The target, a bacterial lipoprotein: MPRKVFAYTRIYLLTLLTALVAGCGSEGKGGGKEVDLISEVATKKADLPTGTGPLWPLVAGKSWRTLTIRPNQKNTDSEIRVIGPFRVPDGRSGTLVRSYRGGKPFRVEVIQTDRTGGMRILGLGESEKKLLVFSPAIPYLVTPVKEGEYLQWDGTARIAGQEYVATAFHRVSTVDSVKTPFETIRAYRLDGIISLVNGTQKIDYPAVMWFVPGKGVAQRRLADRGTLALEVITKFTN

The starting design, a 75-residue minibinder: MDIFKELFKLLKELIKEAKEGKISSDDFYYKMERFQKLFAEVRYEVKYSGASKETKRKYKKIKRKFEKMWNKFLR

The predicted pose of the binder on its target:
């Protein structure tokens, strides 16, 4: 039986969420769909985010409390917590960030941050024990932030001895208004996707993140276990 | 279907849009996303699946053209 390569390249989030929003950026229709549940497109330079400091200040013990919104499910309290220094199995190091929903961990990231606040992703997984490790680490954000900047990466990802061919593609697209329970905040929007291939197995990790200078993440849109979840900040902490 | 036909088609469209100053558009972003996904599949085939000489040649050609576009228009 001949294999149709195009049919096997479309491992995206469940299309169920598209019924609630105007599409998601990684859907399998010929160009994908944008999903922006509560964000507004930036209109002018005068509307740039205010504030100073790193876009995602990854200091051990710092956290971001969020509300997770999914279609046909009750909203769930969630949290992003910086755990601290972490060494991946091949000896490279970064900062471990663990994400929680309803008090239960569901996602970890290992991030390398340079002195200017630029970021690379070294690892991504469900837990420290189920961690994809990227070689080389994926450039994710370059500082100073420049609208329309693209970052492209090719490499490998490994987990438990299994290796994937991997690619990543990120854009700082625009400045958006993010509506939170307490205010409307101007933030930099980062669109991106990490795509893995091993034979016919194809896995995508699309993400959209909104960063406020000096404060961190105001909003995230993540694919997780075949669903699309929107996380909105409910309280910035110091 | 021929994955290289789709890759070259996408690349041609990306180059055209880049020349037209449209690199900040959502259309450009999503075409790049699709290109990168298909490119990863071919890279896997070349690296792990015993790709034919012709497949390796096409891979090198598309890679070179993509890098040229990137260096000229994106960095």
């Amino acid at each position: 039986m001949p294999r149709k390569v195009f049919a096997y390249t479309r491992i995206y989030l469940l299309t169920l969420l598209t019924a609630l929003v105007a599409g998601c950026g990684s859907e399998g229709k010929g160009g994908g769909k944008e999903v922006d549940l509560i964000s507004e497109v930036a209109t002018k330079k005068a509307d740039l985010p205010t504030g100073t400091g790193p876009l995602w200040p990854l200091v051990a013990g710092k956290s971001w409390r969020t509300l997770t919104i999914r279609p046909n499910q009750k909203n769930t309290d969630s949290e992003i917590r910086v755990i601290g220094p972490f060494r991946v199995p091949d000896g490279r190091s970064g900062t471990l960030v663990r994400s929680y929903r309803g008090g239960k961990p569901f996602r970890v990231e290992v991030i390398q941050t340079d002195r200017t606040g630029g970021m690379r992703i070294l690892g991504l997984g469900e837990s420290e024990k189920k961690l994809l490790v990227f070689s080389p680490a994926i450039p994710y954000l370059v500082t100073p932030v420049k609208e329309g900047e693209y970052l492209q990466w090719d490499g490998t990802a490994r987990i438990a001895g299994q290796e994937y061919v991997a690619t990543a593609f990120h854009r700082v697209s625009t400045v958006d208004s993010v509506k939170t329970p307490f205010e409307t905040i101007r933030a930099y929007r980062l669109d991106g996707i990490i795509s893995l291939v091993n034979g016919t197995q194809k896995i995508d990790y699309p993400a959209v993140m909104w960063f406020v200078p000096g404060k961190g993440v105001a909003q995230r849109r993540l694919a997780d276990r075949g669903t699309l979840a929107l996380e909105v900040i409910t309280k910035f902490t110091n | 279907m021929d994955i290289f036909k789709e890759l070259f088609k996408l690349l041609k469209e990306l180059i055209k849009e880049a020349k037209e100053g449209k690199i900040s558009s959502d259309d450009f972003y999503y075409k790049m996303e699709r290109f990168q996904k298909l490119f990863a599949e071919v890279r896997y085939e070349v690296k792990y699946s015993g790709a034919s000489k012709e497949t390796k040649r096409k891979y090198k050609k598309i890679k070179r053209k993509f890098e040229k576009m990137w260096n000229k228009f994106l960095r």

The site lay mostly across the target's β-strands. The binder's second helix ran along them, from Tyr29 against target Phe169 and Arg171 to Tyr44 against target Val165 and Val197. Its third helix covered target Tyr150 through Gln152, and salt bridges dotted the interface.

All structures and outcomes here are computed predictions, with no binding measurements behind them. Each mutant carried swaps in the binder and was compared with the baseline, the best design up to that point. Residues with three-digit numbers always belong to the target.

## Mutant 1: Glu6 and Leu38

Swapping glutamate 6 to lysine and leucine 38 to glutamine was predicted to be damaging. Neither original residue, in helices 1 and 2 respectively, had a steady hold on the target, yet the mutant could not be placed reliably. The contacts did not explain this, though the swaps may have disturbed the binder's own fold.

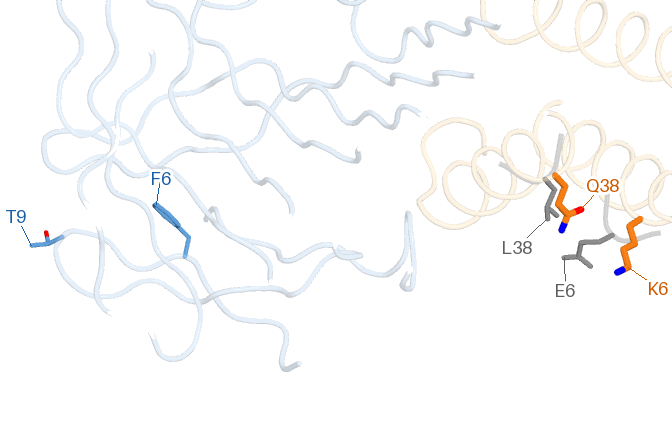
Leucine 38 to glutamine and glutamate 6 to lysine, with old side chains in gray, new ones in orange, and target Phe6 and Thr9 in blue. Throughout, dashed lines are the polar contacts of just the one model drawn; the text goes by what most predictions agree on, which may be fewer bonds.

## Mutant 2: Tyr29 and Tyr30

Tyrosine 29 to arginine, paired with tyrosine 30 to aspartate, was predicted to be damaging. Binder Tyr29 had rested against target Phe169, Arg171 and Asp191 and hydrogen-bonded to the Gly192 backbone, while Tyr30 had no steady partner. No dependable pose remained, perhaps partly because a positive charge replaced a ring beside Arg171.

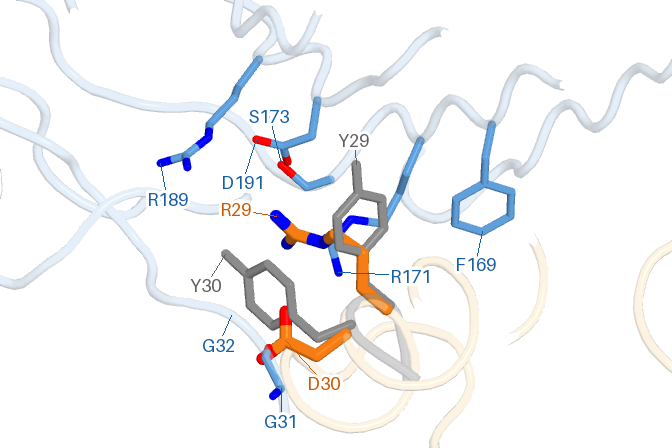
Tyrosine 29 to arginine and tyrosine 30 to aspartate, overlaid on the earlier pose near target Phe169, Arg171 and Asp191.

## Mutant 3: Asp26 and Met32

The prediction for aspartate 26 to alanine with methionine 32 to glutamate was damaging. Binder Asp26 had formed a salt bridge with target Arg171, and Met32 had leaned on Phe169. The mutant's placement was uncertain. Losing the charge pair or pressing a carboxylate against an aromatic ring could each have contributed.

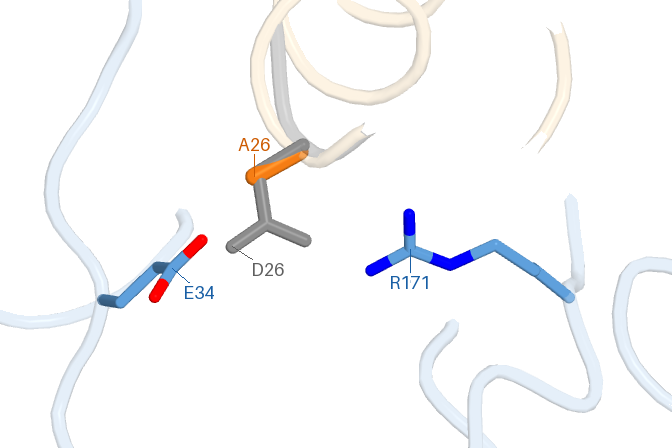
Aspartate 26 to alanine, overlaid on the earlier pose near target Glu34 and Arg171.

## Mutant 4: Trp70

Changing tryptophan 70 to phenylalanine was predicted to be advantageous, and this became the baseline. The smaller ring on helix 3 kept its contacts with target Tyr150, Leu151 and Gln152 but gave up Phe169. The binder also shifted, suggesting that less bulk let it settle more comfortably on the strands.

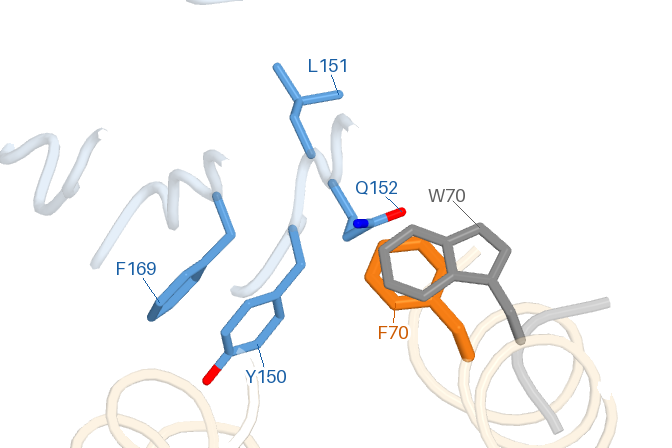
Tryptophan 70 to phenylalanine, with target Tyr150, Leu151, Gln152 and Phe169.

## Mutant 5: Phe28, Tyr30, Phe39 and Arg75

This mutant combined phenylalanine 28 to threonine, tyrosine 30 to asparagine, phenylalanine 39 to leucine and arginine 75 to lysine, and was predicted to be damaging. Binder Phe28 had packed against target Tyr150, which threonine only grazed. The other positions gained or lost only faint contacts, making the missing ring a plausible but unproven cause.

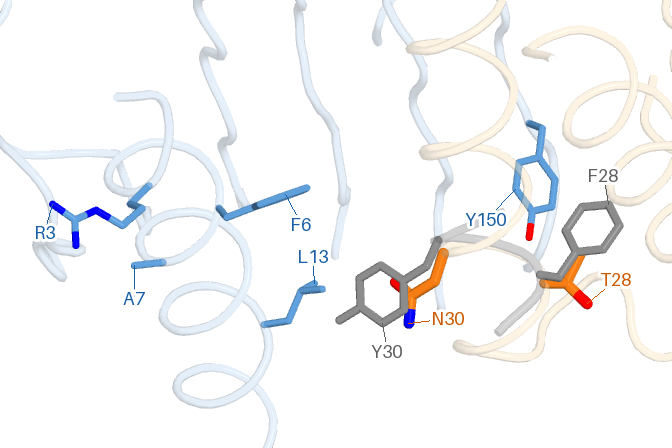
Tyrosine 30 to asparagine and phenylalanine 28 to threonine, with target residues including Phe6 and Tyr150.

## Mutant 6: Tyr30

On its own, tyrosine 30 to asparagine was predicted to be tolerated, with no real change, and the baseline stayed. Only a glancing contact with target Phe6 disappeared. That pointed to the other swaps as the source of the previous mutant's decline.

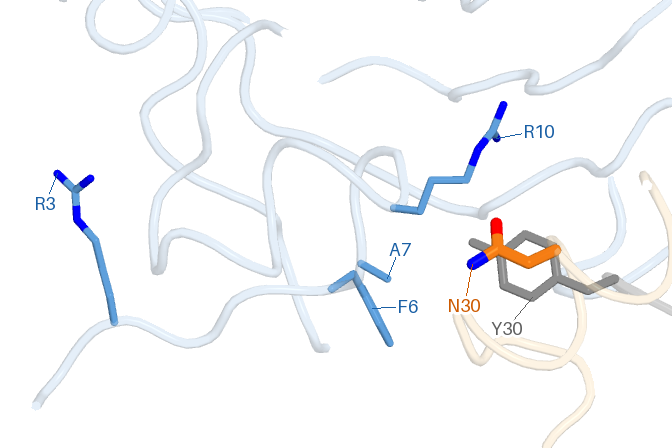
Tyrosine 30 to asparagine, with target Arg3, Phe6, Ala7 and Arg10.

## Mutant 7: Ser24 and Gln36

Together, serine 24 to glutamine and glutamine 36 to phenylalanine were predicted to be strongly advantageous, and both were carried forward. In the loop before helix 2, Ser24 had used its backbone to hydrogen-bond with target Arg171. Gln24 lay against Gly148 and Arg171 and bonded to the Val172 backbone.

In helix 2, Phe36 kept the glutamine's contacts with target Thr167 and Phe169, added Gln152 and Ala168, and made a backbone hydrogen bond to Thr167. Binder Glu67 also gained a hydrogen bond to Gln152. A broad ring probably suited this strand surface, although neither swap was tested alone.

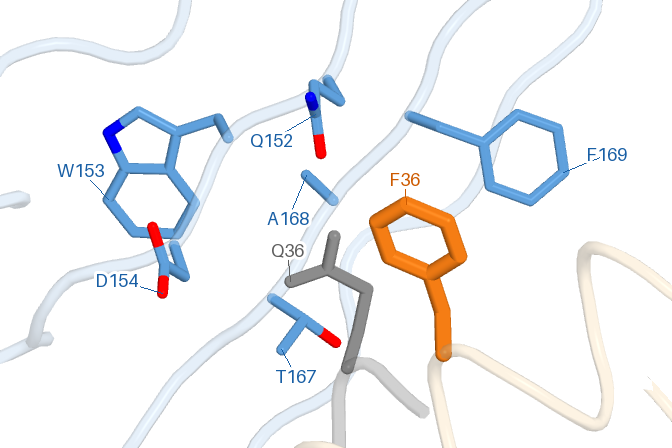
Glutamine 36 to phenylalanine, with target residues including Gln152, Thr167, Ala168 and Phe169.

## Mutant 8: Ile23

Isoleucine 23 to threonine was predicted to be tolerated but brought no clear gain, so it was not adopted. This loop position kept its backbone hydrogen bond to target Tyr150, which needs no particular side chain, but stopped packing against that residue. Next door, binder Gln24 moved its hydrogen bond from the backbone of Val172 to that of Gly148.

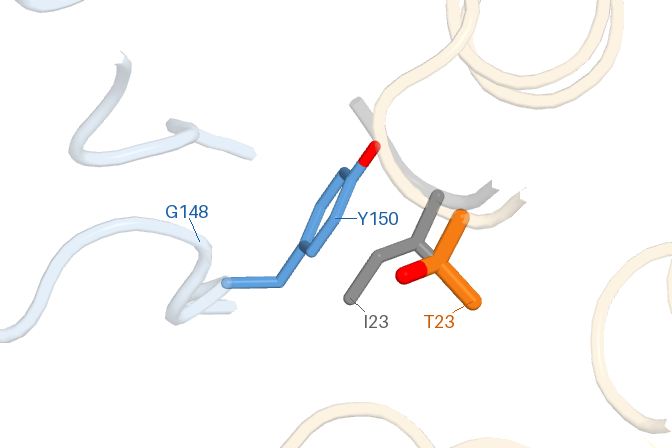
Isoleucine 23 to threonine, with target Gly148 and Tyr150.

## Mutant 9: Phe66

A single swap, phenylalanine 66 to aspartate, was predicted to be severely damaging. The ring on helix 3 had rested on target Gln152, and without it the binder found no convincing position. A short, charged side chain probably could not supply the same packing, and may also have weakened the helix.

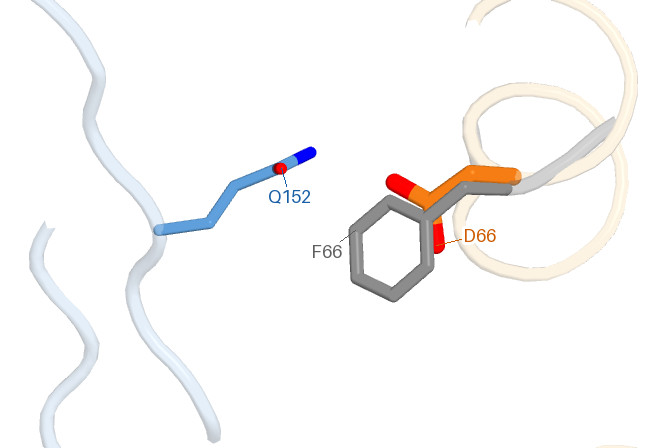
Phenylalanine 66 to aspartate, overlaid on the earlier pose beside target Gln152.

## Mutant 10: Tyr30, Glu33, Glu67 and Phe70

Tyrosine 30 to threonine, glutamate 33 to tyrosine, glutamate 67 to aspartate and phenylalanine 70 to glycine were jointly predicted to be highly damaging. Binder Tyr30 had no steady contact, but Glu33 had lain against target Phe169 and Ile193, Glu67 had bonded to Gln152, and Phe70 had covered Tyr150 through Gln152. No reliable pose emerged. Glycine was a natural suspect, since it removes the ring and tends to loosen helices, but its effect was not isolated.

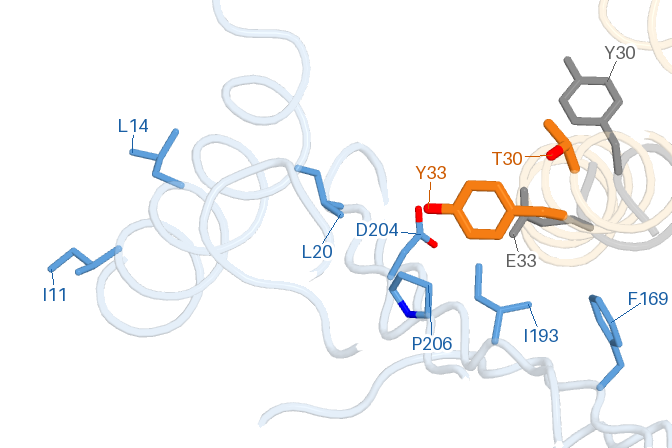
Glutamate 33 to tyrosine and tyrosine 30 to threonine, with target residues including Phe169, Ile193 and Asp204.

## Mutant 11: Tyr29, Met32, Phe36 and Glu67

Next came tyrosine 29 to phenylalanine, methionine 32 to alanine, phenylalanine 36 to alanine and glutamate 67 to leucine, a set predicted to be very damaging. Binder Tyr29, Met32 and Phe36 had all gathered around target Phe169. The alanines cut away much of that packing surface, while the other swaps removed groups that had hydrogen-bonded to Gly192 and Gln152. Any of these losses might explain why the pose became uncertain.

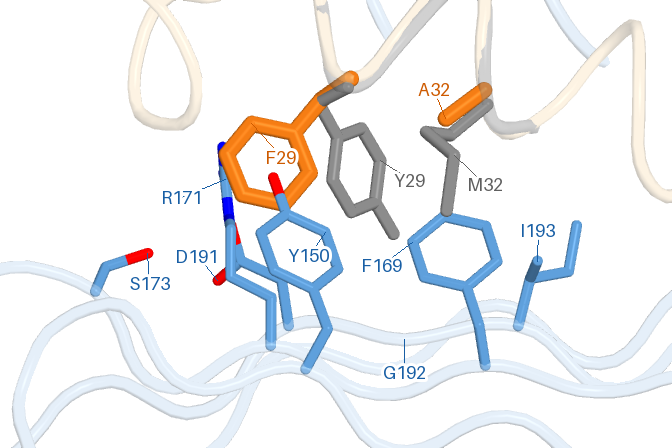
Tyrosine 29 to phenylalanine and methionine 32 to alanine, overlaid on the earlier pose near target Tyr150, Phe169 and Gly192.

## Mutant 12: Ile23, Asp26, Phe39 and Lys63

Combining isoleucine 23 to threonine, aspartate 26 to serine, phenylalanine 39 to leucine and lysine 63 to arginine was predicted to be advantageous, and gave a new baseline. Binder Leu39 packed against target Thr167, which phenylalanine had only brushed. On helix 3, Arg63 turned lysine's faint contact with Asp154 into a salt bridge, perhaps through its longer reach.

Binder Asp26 by now had no steady partner, whereas Ser26 lightly touched target Ile38 and Glu40. Binder Tyr29 and Tyr30 also settled against that isoleucine, and Thr23 behaved as in mutant 8. Since the threonine had been neutral alone, the gain probably involved the other swaps.

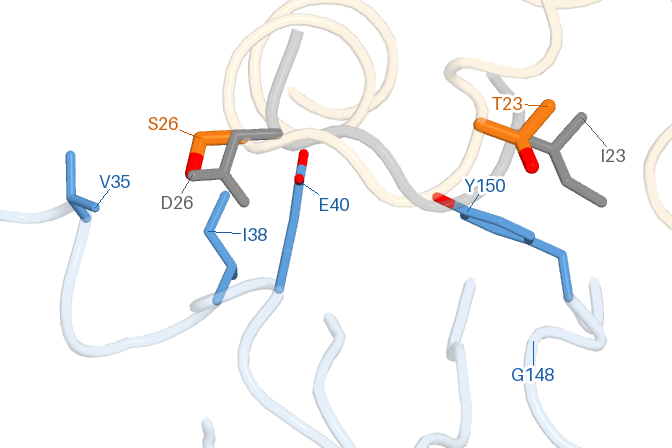
Isoleucine 23 to threonine and aspartate 26 to serine, with target Val35, Ile38, Glu40, Gly148 and Tyr150.

## Mutant 13: Ser26, Ala40, Glu41 and Leu74

Serine 26 to arginine, alanine 40 to leucine, glutamate 41 to glutamine and leucine 74 to tyrosine were predicted to be severely damaging as a group. Binder Ser26 had made only light contacts, but Ala40 had sat against target Thr167, Glu41 had paired with Lys202, and Leu74 had held Tyr150 through packing and a backbone hydrogen bond. The mutant lacked a trustworthy pose, possibly because larger side chains crowded the interface while glutamine gave up a salt bridge.

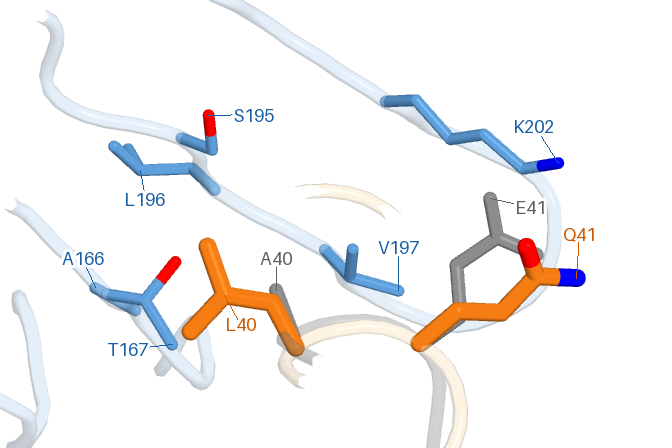
Alanine 40 to leucine and glutamate 41 to glutamine, overlaid on the earlier pose near target Thr167, Val197 and Lys202.

## Mutant 14: Tyr30, Glu41, Lys61 and Arg75

For tyrosine 30 to asparagine, glutamate 41 to isoleucine, lysine 61 to isoleucine and arginine 75 to lysine, the predicted effect was highly damaging. Binder Tyr30 had touched target Ile38, Glu41 had formed its salt bridge with Lys202, and the Arg75 backbone had bonded to Lys146. Lys61 had no steady partner. The binder could no longer be placed with confidence. As in mutant 13, losing the charge at position 41 may have mattered, but other swaps clouded the picture.

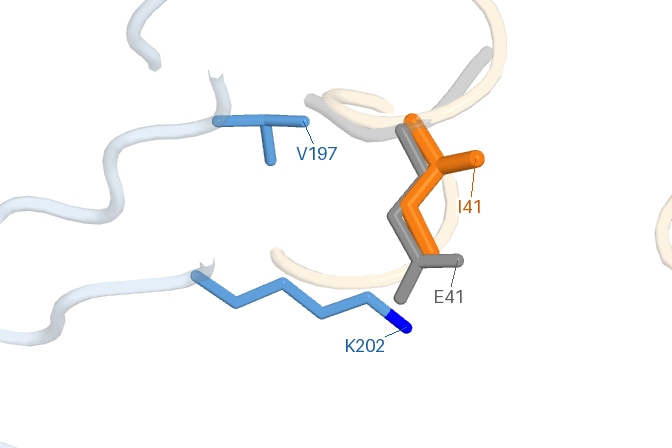
Glutamate 41 to isoleucine, overlaid on the earlier pose near target Val197 and Lys202.

## Mutant 15: Tyr30 and Ile62

Pairing tyrosine 30 to asparagine with isoleucine 62 to phenylalanine was predicted to be very damaging. The binder shifted, its positions 29 and 30 both let go of target Ile38, and Phe36 stopped packing against Thr167. Position 62 had no steady target contact before or after, so any effect of its larger ring was probably indirect, perhaps through the packing between helices.

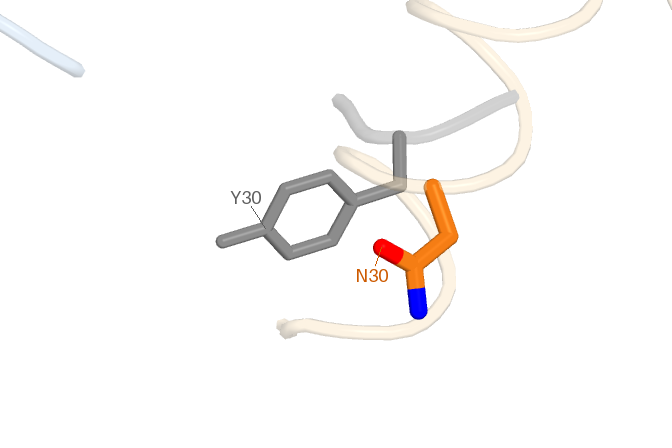
Tyrosine 30 to asparagine, with the old binder overlaid on the new pose and no target residue close enough to draw.

## Mutant 16: Tyr29 and Tyr30

Tyrosine 29 to phenylalanine plus tyrosine 30 to asparagine was predicted to be damaging. Binder Phe29 still met target Phe169, Arg171 and Asp191, but had no hydroxyl to offer the Gly192 backbone, and both positions lost target Ile38. Farther off, the backbone hydrogen bonds from binder Phe36 and Arg75 disappeared, as did Ala40's contact with Thr167. Asparagine had been tolerated in mutant 6, but may have cost more now that Tyr30 had a packing partner.

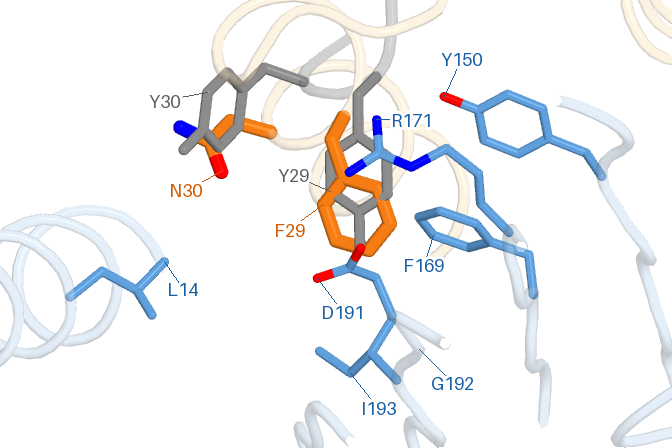
Tyrosine 29 to phenylalanine and tyrosine 30 to asparagine, with target residues including Phe169, Arg171, Asp191 and Gly192.

## Mutant 17: Tyr44

By itself, tyrosine 44 to histidine was predicted to be severely damaging. Late in helix 2, the tyrosine had nestled against target Val165, Val197, Asn198 and Gly199, hydrogen-bonding to the glycine's backbone. Histidine gave no dependable pose. Being shorter and more polar, it probably suited the valines poorly and fell short of that backbone.

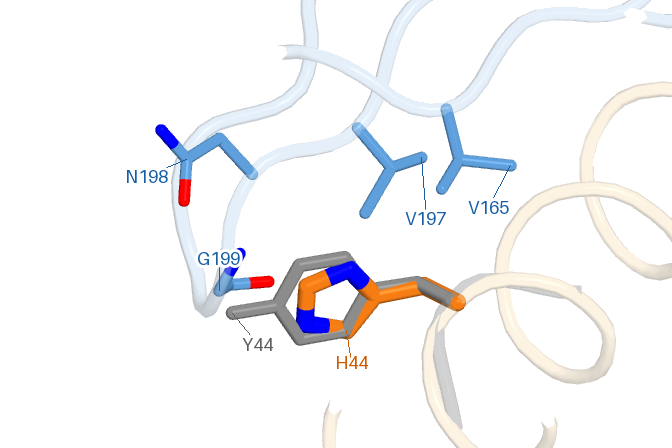
Tyrosine 44 to histidine, overlaid on the earlier pose near target Val165, Val197, Asn198 and Gly199.

## Mutant 18: Arg75

Arginine 75 to lysine was predicted to be tolerated and essentially neutral, leaving the baseline in place. The binder's terminal residue bonded to target Lys146 through its backbone, which lysine could do too. Binder Arg43 lost its salt bridge to Asp154 at no evident cost.

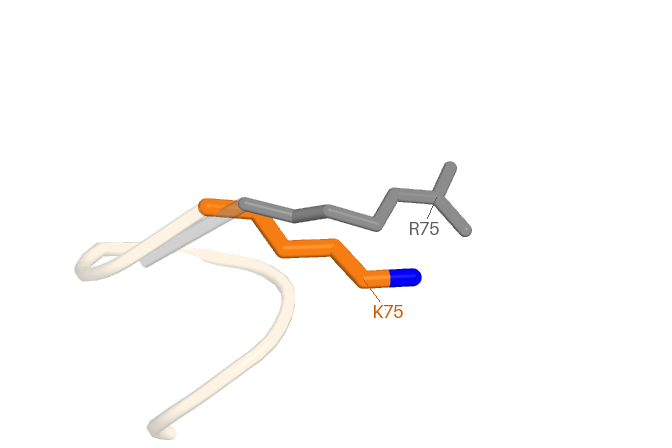
Arginine 75 to lysine, with no target residue close enough to draw.

## What the predictions favored

The best design was mutant 12, which included the swaps from mutants 4 and 7 and was predicted to be far better than the start: MDIFKELFKLLKELIKEAKEGKTQSSDFYYKMERFFKLLAEVRYEVKYSGASKETKRKYKKIRRKFEKMFNKFLR

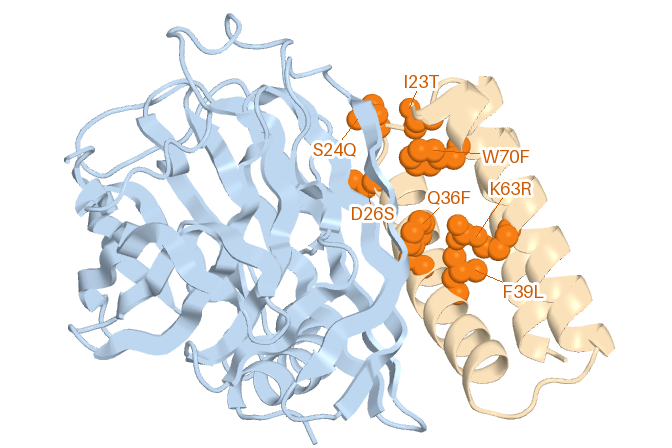
The whole final complex, with the target in pale blue, the binder in pale orange and side chains that differ from the start as orange spheres.

The predictions favored a binder that laid aromatic and nonpolar side chains across the strands. Binder Tyr29, Met32 and Phe36 surrounded target Phe169, while Phe28, Phe66, Phe70 and Leu74 covered the stretch from Tyr150 to Gln152. Single swaps gave the clearest preferences: phenylalanine over tryptophan at 70, phenylalanine over aspartate at 66, and tyrosine over histidine at 44. Both Tyr29 and Tyr44 combined ring packing with a hydrogen bond to the target's backbone.

Evidence from grouped swaps was less certain, but supported glutamine at 24, tyrosine at 30 against target Ile38, and leucine at 39 and a small residue at 40 against Thr167. It also favored complementary charges, with binder Glu41 facing Lys202 and Arg63 facing Asp154. Positions 23 and 75, which bonded through their backbones, allowed some latitude. The changes to avoid, on these predictions, were placing charges or very small residues in the main aromatic patches, removing the acid at 41, and trimming the tyrosines that reached the target's backbone.